Designing a minibinder for a DinB family protein

The starting design is a helical minibinder of 64 residues that rests its first and third helices against the target, a DinB family protein from Pseudomonadota. All structures and outcomes here are computed predictions, and none comes from an assay.

Target sequence: MTDTQPLLTLRFQELTTQVQSAPGADSVVNLALPIAPAPLAREVLRHTPPTPLEIEQAIEWVEDAVMPARARLPEAFELQVEDAPLRDLVGSAGADPSTGGVARLSIQDVENLFSRLVALSEGRPATQDGLPSDGASAARLIILREVLHHWMLVGVTMA

Starting design: SKELIEKLRKKFQKALQSVPEEEFEKDFEEFIEWFLKNKGDPSNYTPAEVFLYFLLFREEKRKQ

Co-folded model of the target and the binder:
């Protein structure tokens, strides 16, 4: 990685998803995306696990929130996510964060977690899968997945 | 425009499948009247922004 790329931080808030550059950064970013895990879980991803149709609809709404923001972001940047529930979800799923307090999820790691969510939504038994499948957990995965894809990121750091 | 409002209605309804159809239709009609009066033309917003306003509108009704 290069030391010259700006670092942006994504935070899930109650009604929006916030994306911000560090204070004093050369490239100032301050966005509030009109999507967040709680409203998405409450209104769209209502089953546990969500149904495949609910997942499809959530993806559609997350895309609508995420895609327009690309134009307001630097051409290249690093992304970190500050979200304790996401860290808990990844830990419960047995995803292998790096030791030493910094964990990185590649886009492939996120795709693997998403594939497990889809399998649960299709009726696969949850008995030996540590992935939480409630709507809020699904929403976090879906938002993260769509962010990585539409902003062309190879991964994120869990801060 | 009426075409955009109908597109939004269908999209919102698909996303809110657990809401009974009668309840959804009532909430959506009331919401659109509110939105046009207080926010203006929906074409000036992204669909996700309008959806967020709709979810907030529904939540405010539940508090009554």
């Amino acid at each position: 990685m290069t030391d010259t790329q700006p670092l942006l931080t994504l935070r899930f808030q109650e009604l929006t998803t916030q994306v911000q550059s560090a204070p004093g950064a050369d490239s100032v970013v301050n966005l509030a995306l009109p999507i967040a895990p709680a409203p998405l879980a409450r209104e769209v991803l209502r089953h546990t696990p969500p149904t495949p149709l609910e997942i499809e609809q959530a993806i559609e709404w997350v895309e609508d929130a995420v895609m327009p923001a690309r134009a307001r972001l630097p051409e290249a940047f690093e992304l970190q996510v500050e979200d304790a529930p996401l860290r808990d979800l990844v830990g419960s799923a047995g995803a292998d964060p790096s030791t030493g307090g910094v964990a990185r999820l590649s886009i492939q790691d996120v795709e693997n977690l998403f594939s497990r969510l889809v399998a649960l939504s299709e009726g696969r038994p949850a008995t030996q899968d540590g992935l939480p499948s409630d709507g809020a957990s699904a929403a976090r995965l879906i938002i993260l997945r769509e962010v990585l894809h539409h902003w062309m990121l190879v991964g994120v750091t869990m801060a | 425009s009426k075409e955009l409002i109908e597109k939004l209605r269908k999209k919102f309804q698909k996303a809110l499948q657990s809401v009974p159809e009668e309840e959804f239709e009532k909430d959506f009609e009331e919401f659109i009247e509110w939105f046009l009066k207080n926010k203006g033309d929906p074409s000036n917003y992204t669909p996700a922004e309008v959806f967020l306003y709709f979810l907030l509108f529904r939540e405010e009704k539940r508090k009554q």

The binder's Lys11, Phe12, Ala15, Pro47 and Phe51 gather around target Trp61. Along the third helix, the binder's Ala48, Glu49 and Leu52 meet a target loop at Pro34. Farther on, its Arg58 and Arg62 form salt bridges with target Glu43, and its Glu59 forms one with target Arg42. Each step mutates the best design so far, and only improvements are carried forward.

Q: Is changing lysine 11 to tyrosine likely to strengthen binding?

A: No, it probably weakens it. Lys11, in the binder's first helix, lies against target Trp61 and pairs with target Asp64. Tyrosine replaces that flexible, charged chain with a neutral ring, and the variant cannot be placed reliably on the target.

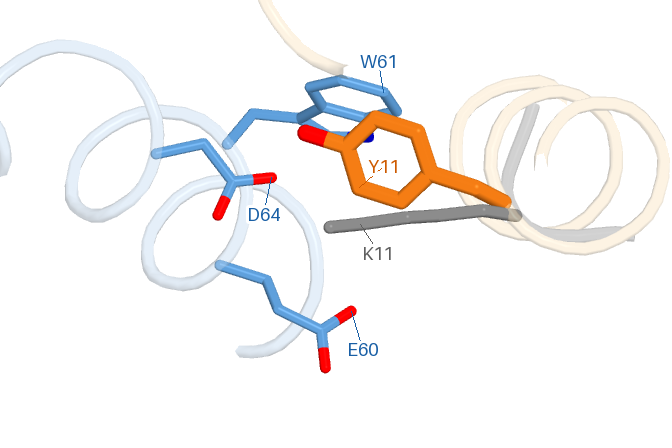
Lysine 11 to tyrosine, overlaid on the earlier pose, with the old side chain gray, the new one orange, and target Glu60, Trp61 and Asp64 blue. Only one of the repeated predictions is pictured each time, with dashes for its possible hydrogen bonds; the text follows the consensus of the predictions, so the two can differ.

Q: Would changing glutamate 49 to asparagine make a stronger or a weaker candidate?

A: Weaker, the prediction suggests. Glu49, early in the binder's third helix, leans on target Pro34. Asparagine is shorter and uncharged and may cover the proline less well, but the variant's position is too uncertain to confirm this.

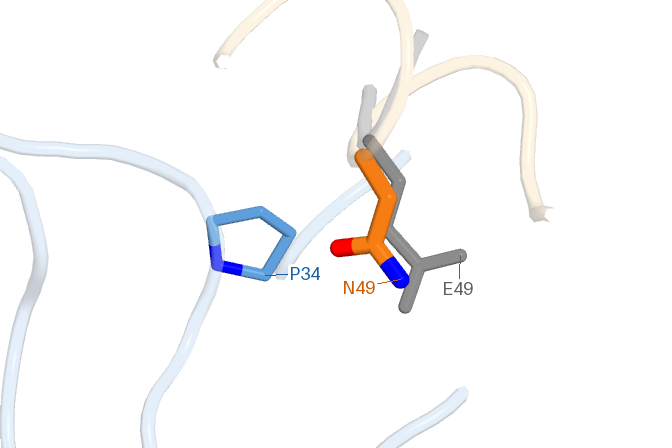
Glutamate 49 to asparagine, beside target Pro34.

Q: If arginine 62 to alanine were the only difference, would binding remain the same?

A: Yes, it is predicted to stay about the same. The binder gives up a salt bridge to target Glu43 but also removes a positive charge from beside target Arg42, and these effects may cancel. Elsewhere, its Leu55 gains contact with target Pro39, and its Arg58 nears the like-charged target Arg46. Arg62 stays.

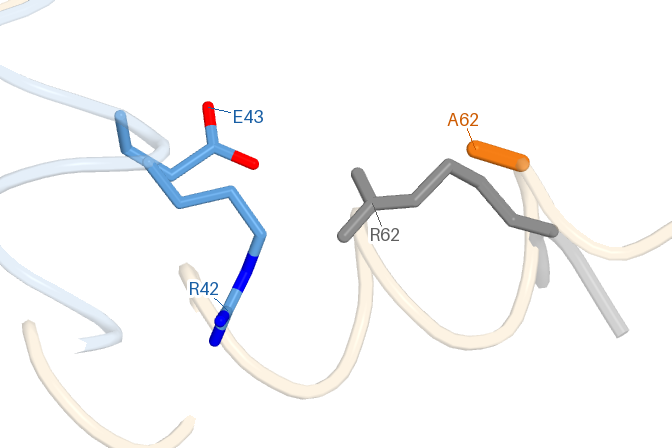
Arginine 62 to alanine, with target Arg42 and Glu43.

Q: Would glutamate 59 to histidine be worth keeping?

A: Yes, predicted binding improves, and His59 is carried forward. In the binder's third helix, the salt bridge to target Arg42 gives way to a hydrogen bond and packing against the same residue. Histidine offers both a polar nitrogen and a flat face, which may suit this arginine better than a negative charge does.

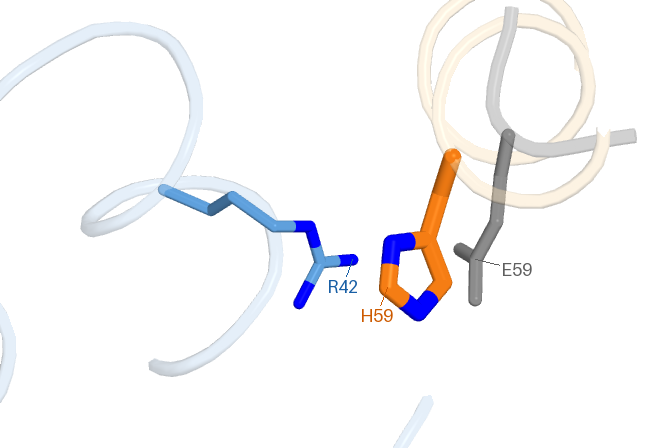
Glutamate 59 to histidine, beside target Arg42.

Q: Does alanine 48 to tryptophan hurt or help binding?

A: It is predicted to hurt badly. The binder's Ala48 tucks its methyl group against target Pro34, Asp64 and Ala65. There is probably no room for a double ring here, and no dependable pose emerges.

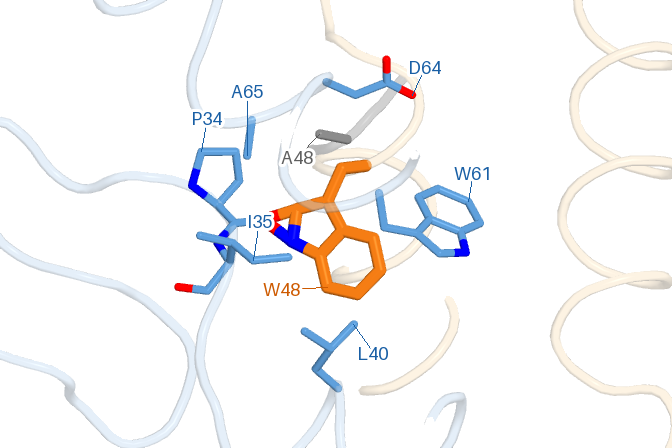
Alanine 48 to tryptophan, among target Pro34, Trp61, Asp64 and Ala65.

Q: Should I worry about combining serine 18 to tyrosine, leucine 56 to aspartate and arginine 58 to histidine?

A: Yes, binding is predicted to worsen. In a binder loop, Ser18 hydrogen-bonds to target Arg46, whereas Tyr18 bonds to target Glu43 and lies against both. Meanwhile, binder Asp56 only grazes target Leu15, where leucine made a nonpolar contact, and binder His58 loses the salt bridge to target Glu43. The losses may outweigh the gain, though no mutation is isolated.

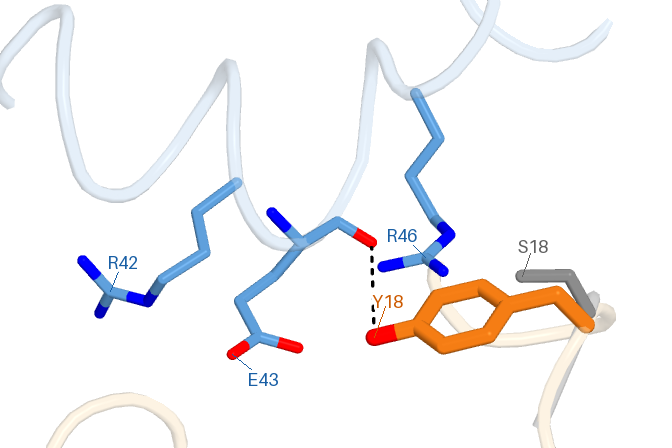
Serine 18 to tyrosine, with target Arg42, Glu43 and Arg46.

Q: Are phenylalanine 12 to tyrosine, glutamate 49 to arginine and arginine 58 to glycine together likely to strengthen binding?

A: No, they probably weaken it greatly. The original residues meet target Trp61, Pro34 and Glu43, respectively. The mutations add a hydroxyl, reverse a charge and put a flexible glycine in a helix. Any of these could matter, and the variant has no trustworthy pose to inspect.

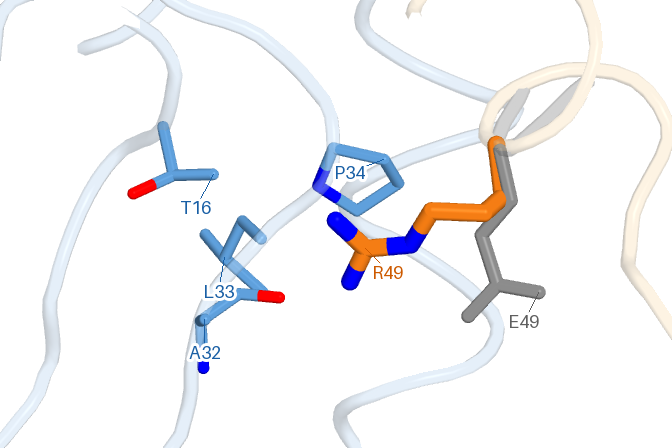
Glutamate 49 to arginine, overlaid on the earlier pose, with target Thr16, Ala32, Leu33 and Pro34.

Q: Would lysine 11 to aspartate, alanine 48 to threonine and leucine 56 to aspartate make a stronger or a weaker candidate?

A: Far weaker, by prediction, and its placement is unclear. On the binder, Asp11 could repel target Asp64, Thr48 could crowd the alanine's niche, and Asp56 is a poor chemical match for target Leu15. Their shares of the loss cannot be separated.

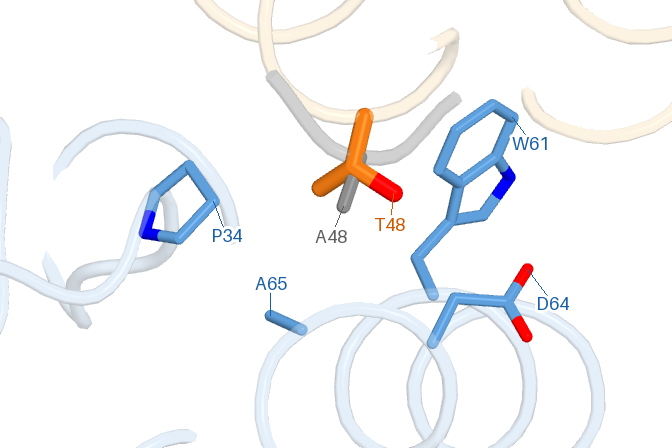
Alanine 48 to threonine, among target Pro34, Trp61, Asp64 and Ala65.

Q: If phenylalanine 12 to tryptophan were the only difference from the best design so far, would binding remain the same?

A: No, it is expected to decrease. Phe12, in the binder's first helix, rests against target Trp61. Tryptophan is also aromatic, so its extra bulk may be the trouble, although the variant's contacts cannot be read with confidence.

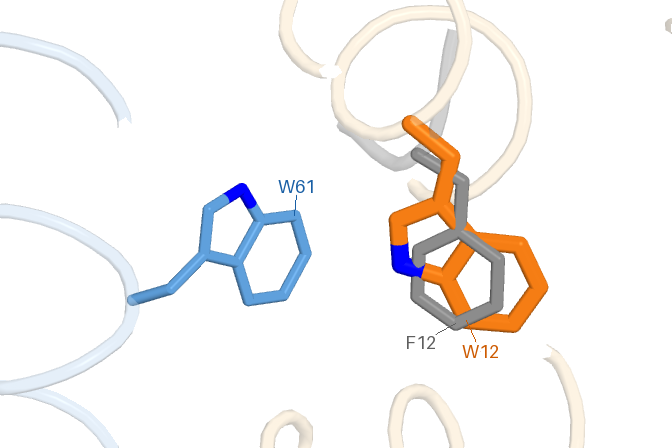
Phenylalanine 12 to tryptophan, beside target Trp61.

Q: Would leucine 52 to asparagine be worth keeping?

A: Yes, predicted binding improves greatly, and Asn52 joins His59. The binder's Leu52 touches target Pro34 and Pro39. Asparagine keeps the first contact and adds a hydrogen bond to the backbone of target Leu15. Loops often leave backbone groups free, and an amide can pair with them where leucine's side chain cannot. This plausibly outweighs the packing lost between binder Ala15 and target Trp61, and between binder Leu16 and target Glu43.

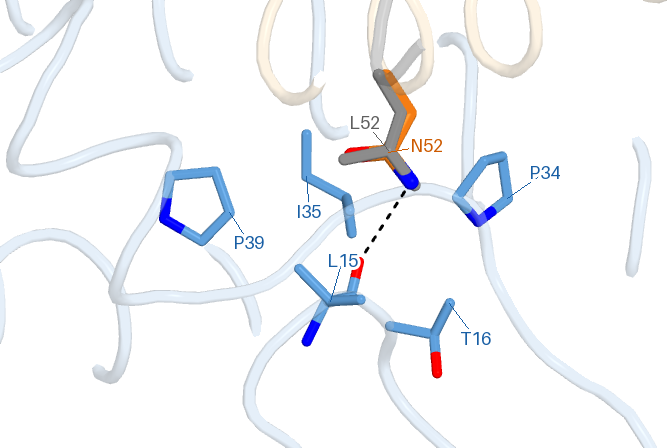
Leucine 52 to asparagine, with target Leu15, Pro34 and Pro39.

Q: Does leucine 55 to alanine hurt or help binding?

A: It hurts predicted binding severely. Leu55, midway along the binder's third helix, spans target Pro39 and Glu43, while alanine reaches only the glutamate. Binder Leu16 and Arg58 gain packing against target Glu43, and binder Ala48 against target Pro34, but this apparently cannot replace the leucine's nonpolar bulk.

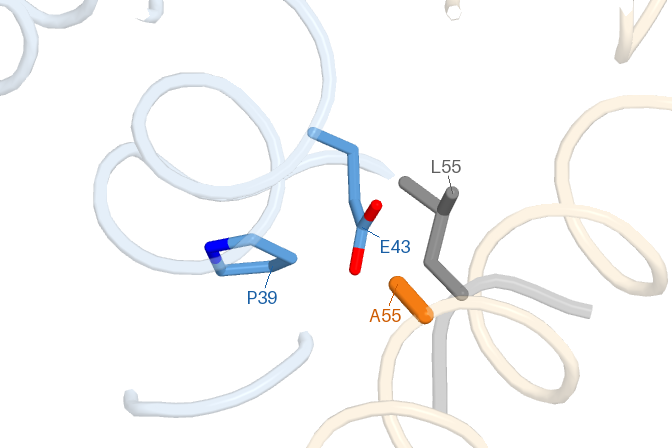
Leucine 55 to alanine, with target Pro39 and Glu43.

Q: Should I worry about phenylalanine 51 to valine?

A: Yes, binding is predicted to worsen sharply. The binder's Phe51 reaches from the third helix to target Val44 and Trp61. Valine is probably too short to fill this hydrophobic space, and the variant finds no convincing position.

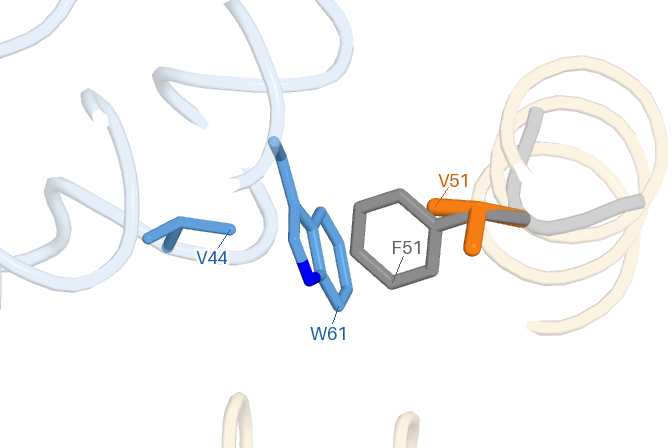
Phenylalanine 51 to valine, with target Val44 and Trp61.

Q: Is phenylalanine 12 to valine likely to strengthen binding?

A: No, it probably weakens it a great deal. Binder Val12 still touches target Trp61, but binder Pro47 loses that residue and binder Phe51 loses target Val44. Since tryptophan also fares worse, phenylalanine seems to have the size and shape that keep this cluster seated.

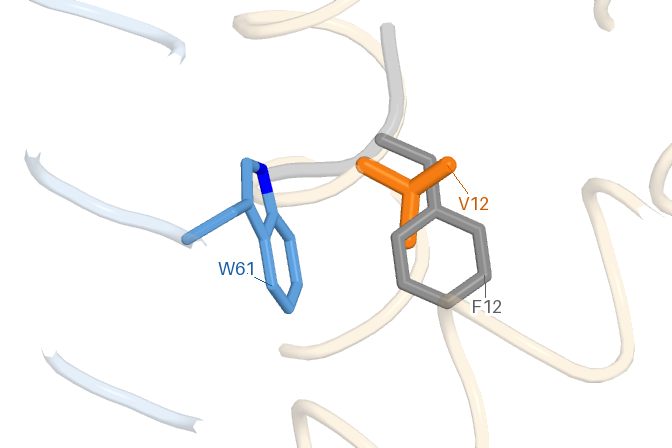
Phenylalanine 12 to valine, beside target Trp61.

Q: Would lysine 11 to isoleucine make a stronger or a weaker candidate?

A: Much weaker, the prediction suggests, with no clear bound arrangement. By now the binder's Lys11 lies against target Trp61 without a steady salt bridge, so losing that bridge is an unlikely explanation. Taken with the tyrosine result, this hints that a slender, positively charged chain suits a tryptophan flanked by acidic residues.

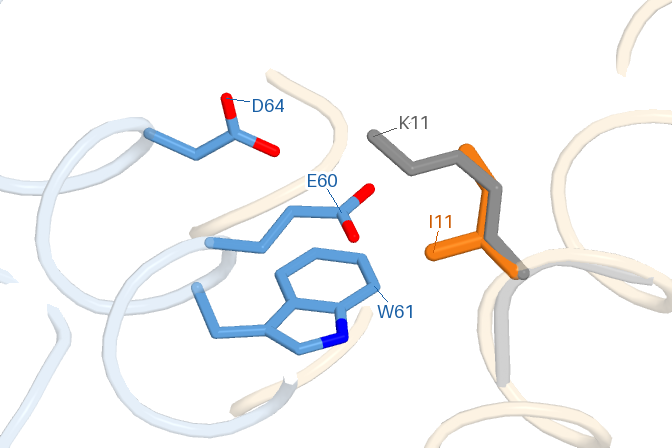
Lysine 11 to isoleucine, overlaid on the earlier pose, with target Glu60, Trp61 and Asp64.

Q: If alanine 15 to tryptophan were the only difference, would binding remain the same?

A: No, it is expected to fall steeply. Ala15, at the end of the binder's first helix, sits close enough to hydrogen-bond to target Gln57 through its backbone. A large ring may prevent so close an approach, though the variant's pose is unresolved.

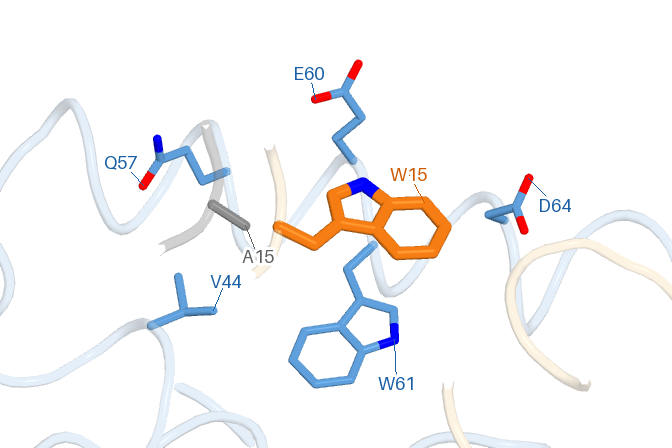
Alanine 15 to tryptophan, among target Val44, Gln57, Glu60 and Trp61.

Q: Would glutamine 17 to histidine be worth keeping?

A: Yes, modelled binding improves, and His17 is kept. Gln17, in the loop after the binder's first helix, only brushes target Leu53. Histidine settles against both target Leu53 and Glu54, perhaps because its ring offers a broader, firmer surface. Binder Arg58 also gains packing against target Glu43.

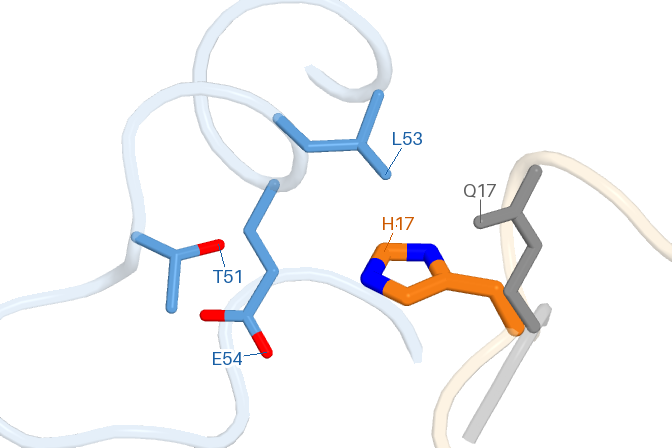
Glutamine 17 to histidine, with target Thr51, Leu53 and Glu54.

Q: Does lysine 10 to glutamate hurt or help binding?

A: Neither, as far as the prediction shows. Although this position is in the binder's first helix, neither side chain makes lasting contact with the target, which probably explains why the charge reversal is tolerated. Lys10 stays.

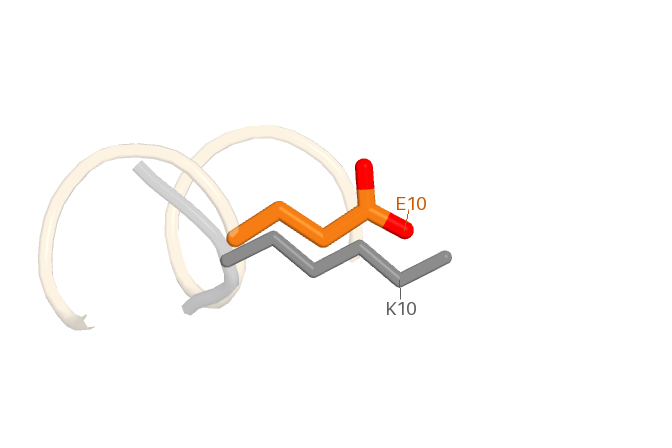
Lysine 10 to glutamate, with no target residue near enough to draw.

Q: Should I worry about lysine 26 to glutamate?

A: No, it seems to leave predicted binding alone. The position lies in the binder's second helix, and neither residue engages the target. The mutation is not carried forward.

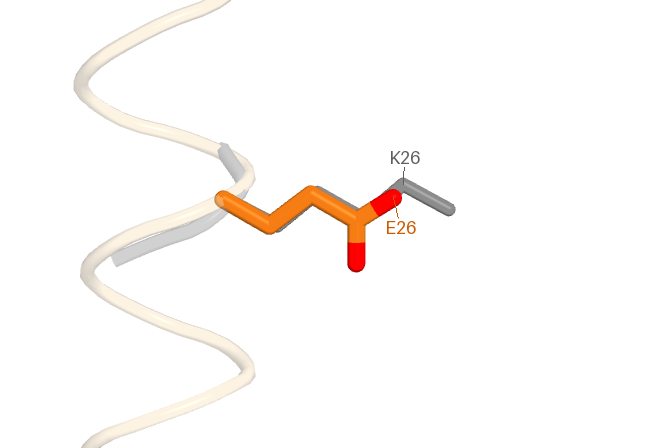
Lysine 26 to glutamate, with no target residue within drawing range.

Q: Are lysine 14 to isoleucine, leucine 56 to glutamine and arginine 62 to alanine together likely to strengthen binding?

A: Yes, predicted binding improves, and all three are kept. Binder Ile14 rests on target Gln57 and binder Gln56 on target Leu15, as their predecessors do, while position 62 has no stable contact before or after. Binder Ala15 loses its hydrogen bond to target Gln57, and binder His17 loses target Glu54. These contacts do not explain the gain. Ala62 alone is neutral in an earlier design, but no single mutation can be credited here.

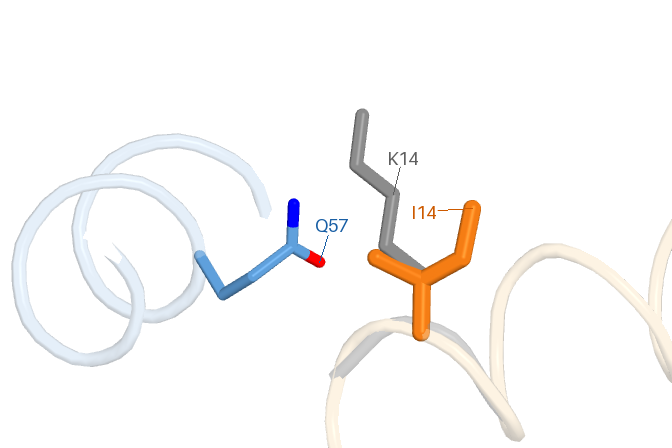
Lysine 14 to isoleucine, beside target Gln57.

This design is the best overall and is predicted to bind far better than the start. It carries Ile14, His17, Asn52, Gln56, His59 and Ala62.

Final design: SKELIEKLRKKFQIALHSVPEEEFEKDFEEFIEWFLKNKGDPSNYTPAEVFNYFLQFRHEKAKQ

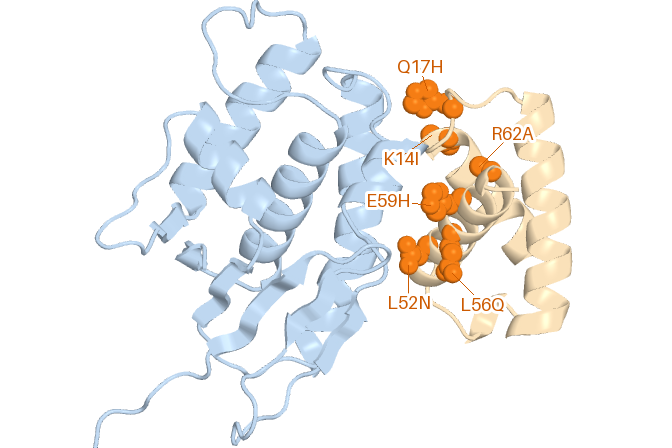
The whole final complex, with the target pale blue, the binder pale orange and the side chains that differ from the start as orange spheres.

The predictions favor a binder that surrounds target Trp61 with phenylalanines at positions 12 and 51 and a lysine at 11, while keeping small alanines at 15 and 48. Along the binder's third helix, they favor glutamate over asparagine at 49 and a full leucine at 55 to cover target Pro39 and Glu43.

Around that core, they reward well-placed polar groups. The largest gain comes from an asparagine at binder position 52 that reaches the backbone of target Leu15. Histidine rings also help, at 59 against target Arg42 and at 17 against target Leu53. Binder positions 10, 26 and 62 tolerate the mutations tried.

The predictions argue against tryptophan at binder positions 12, 15 or 48, against shrinking 12, 51 or 55, and against tyrosine or isoleucine at 11. Aspartate at 56 and replacements for Arg58, which pairs with target Glu43, also deserve caution, although they appear only alongside other mutations.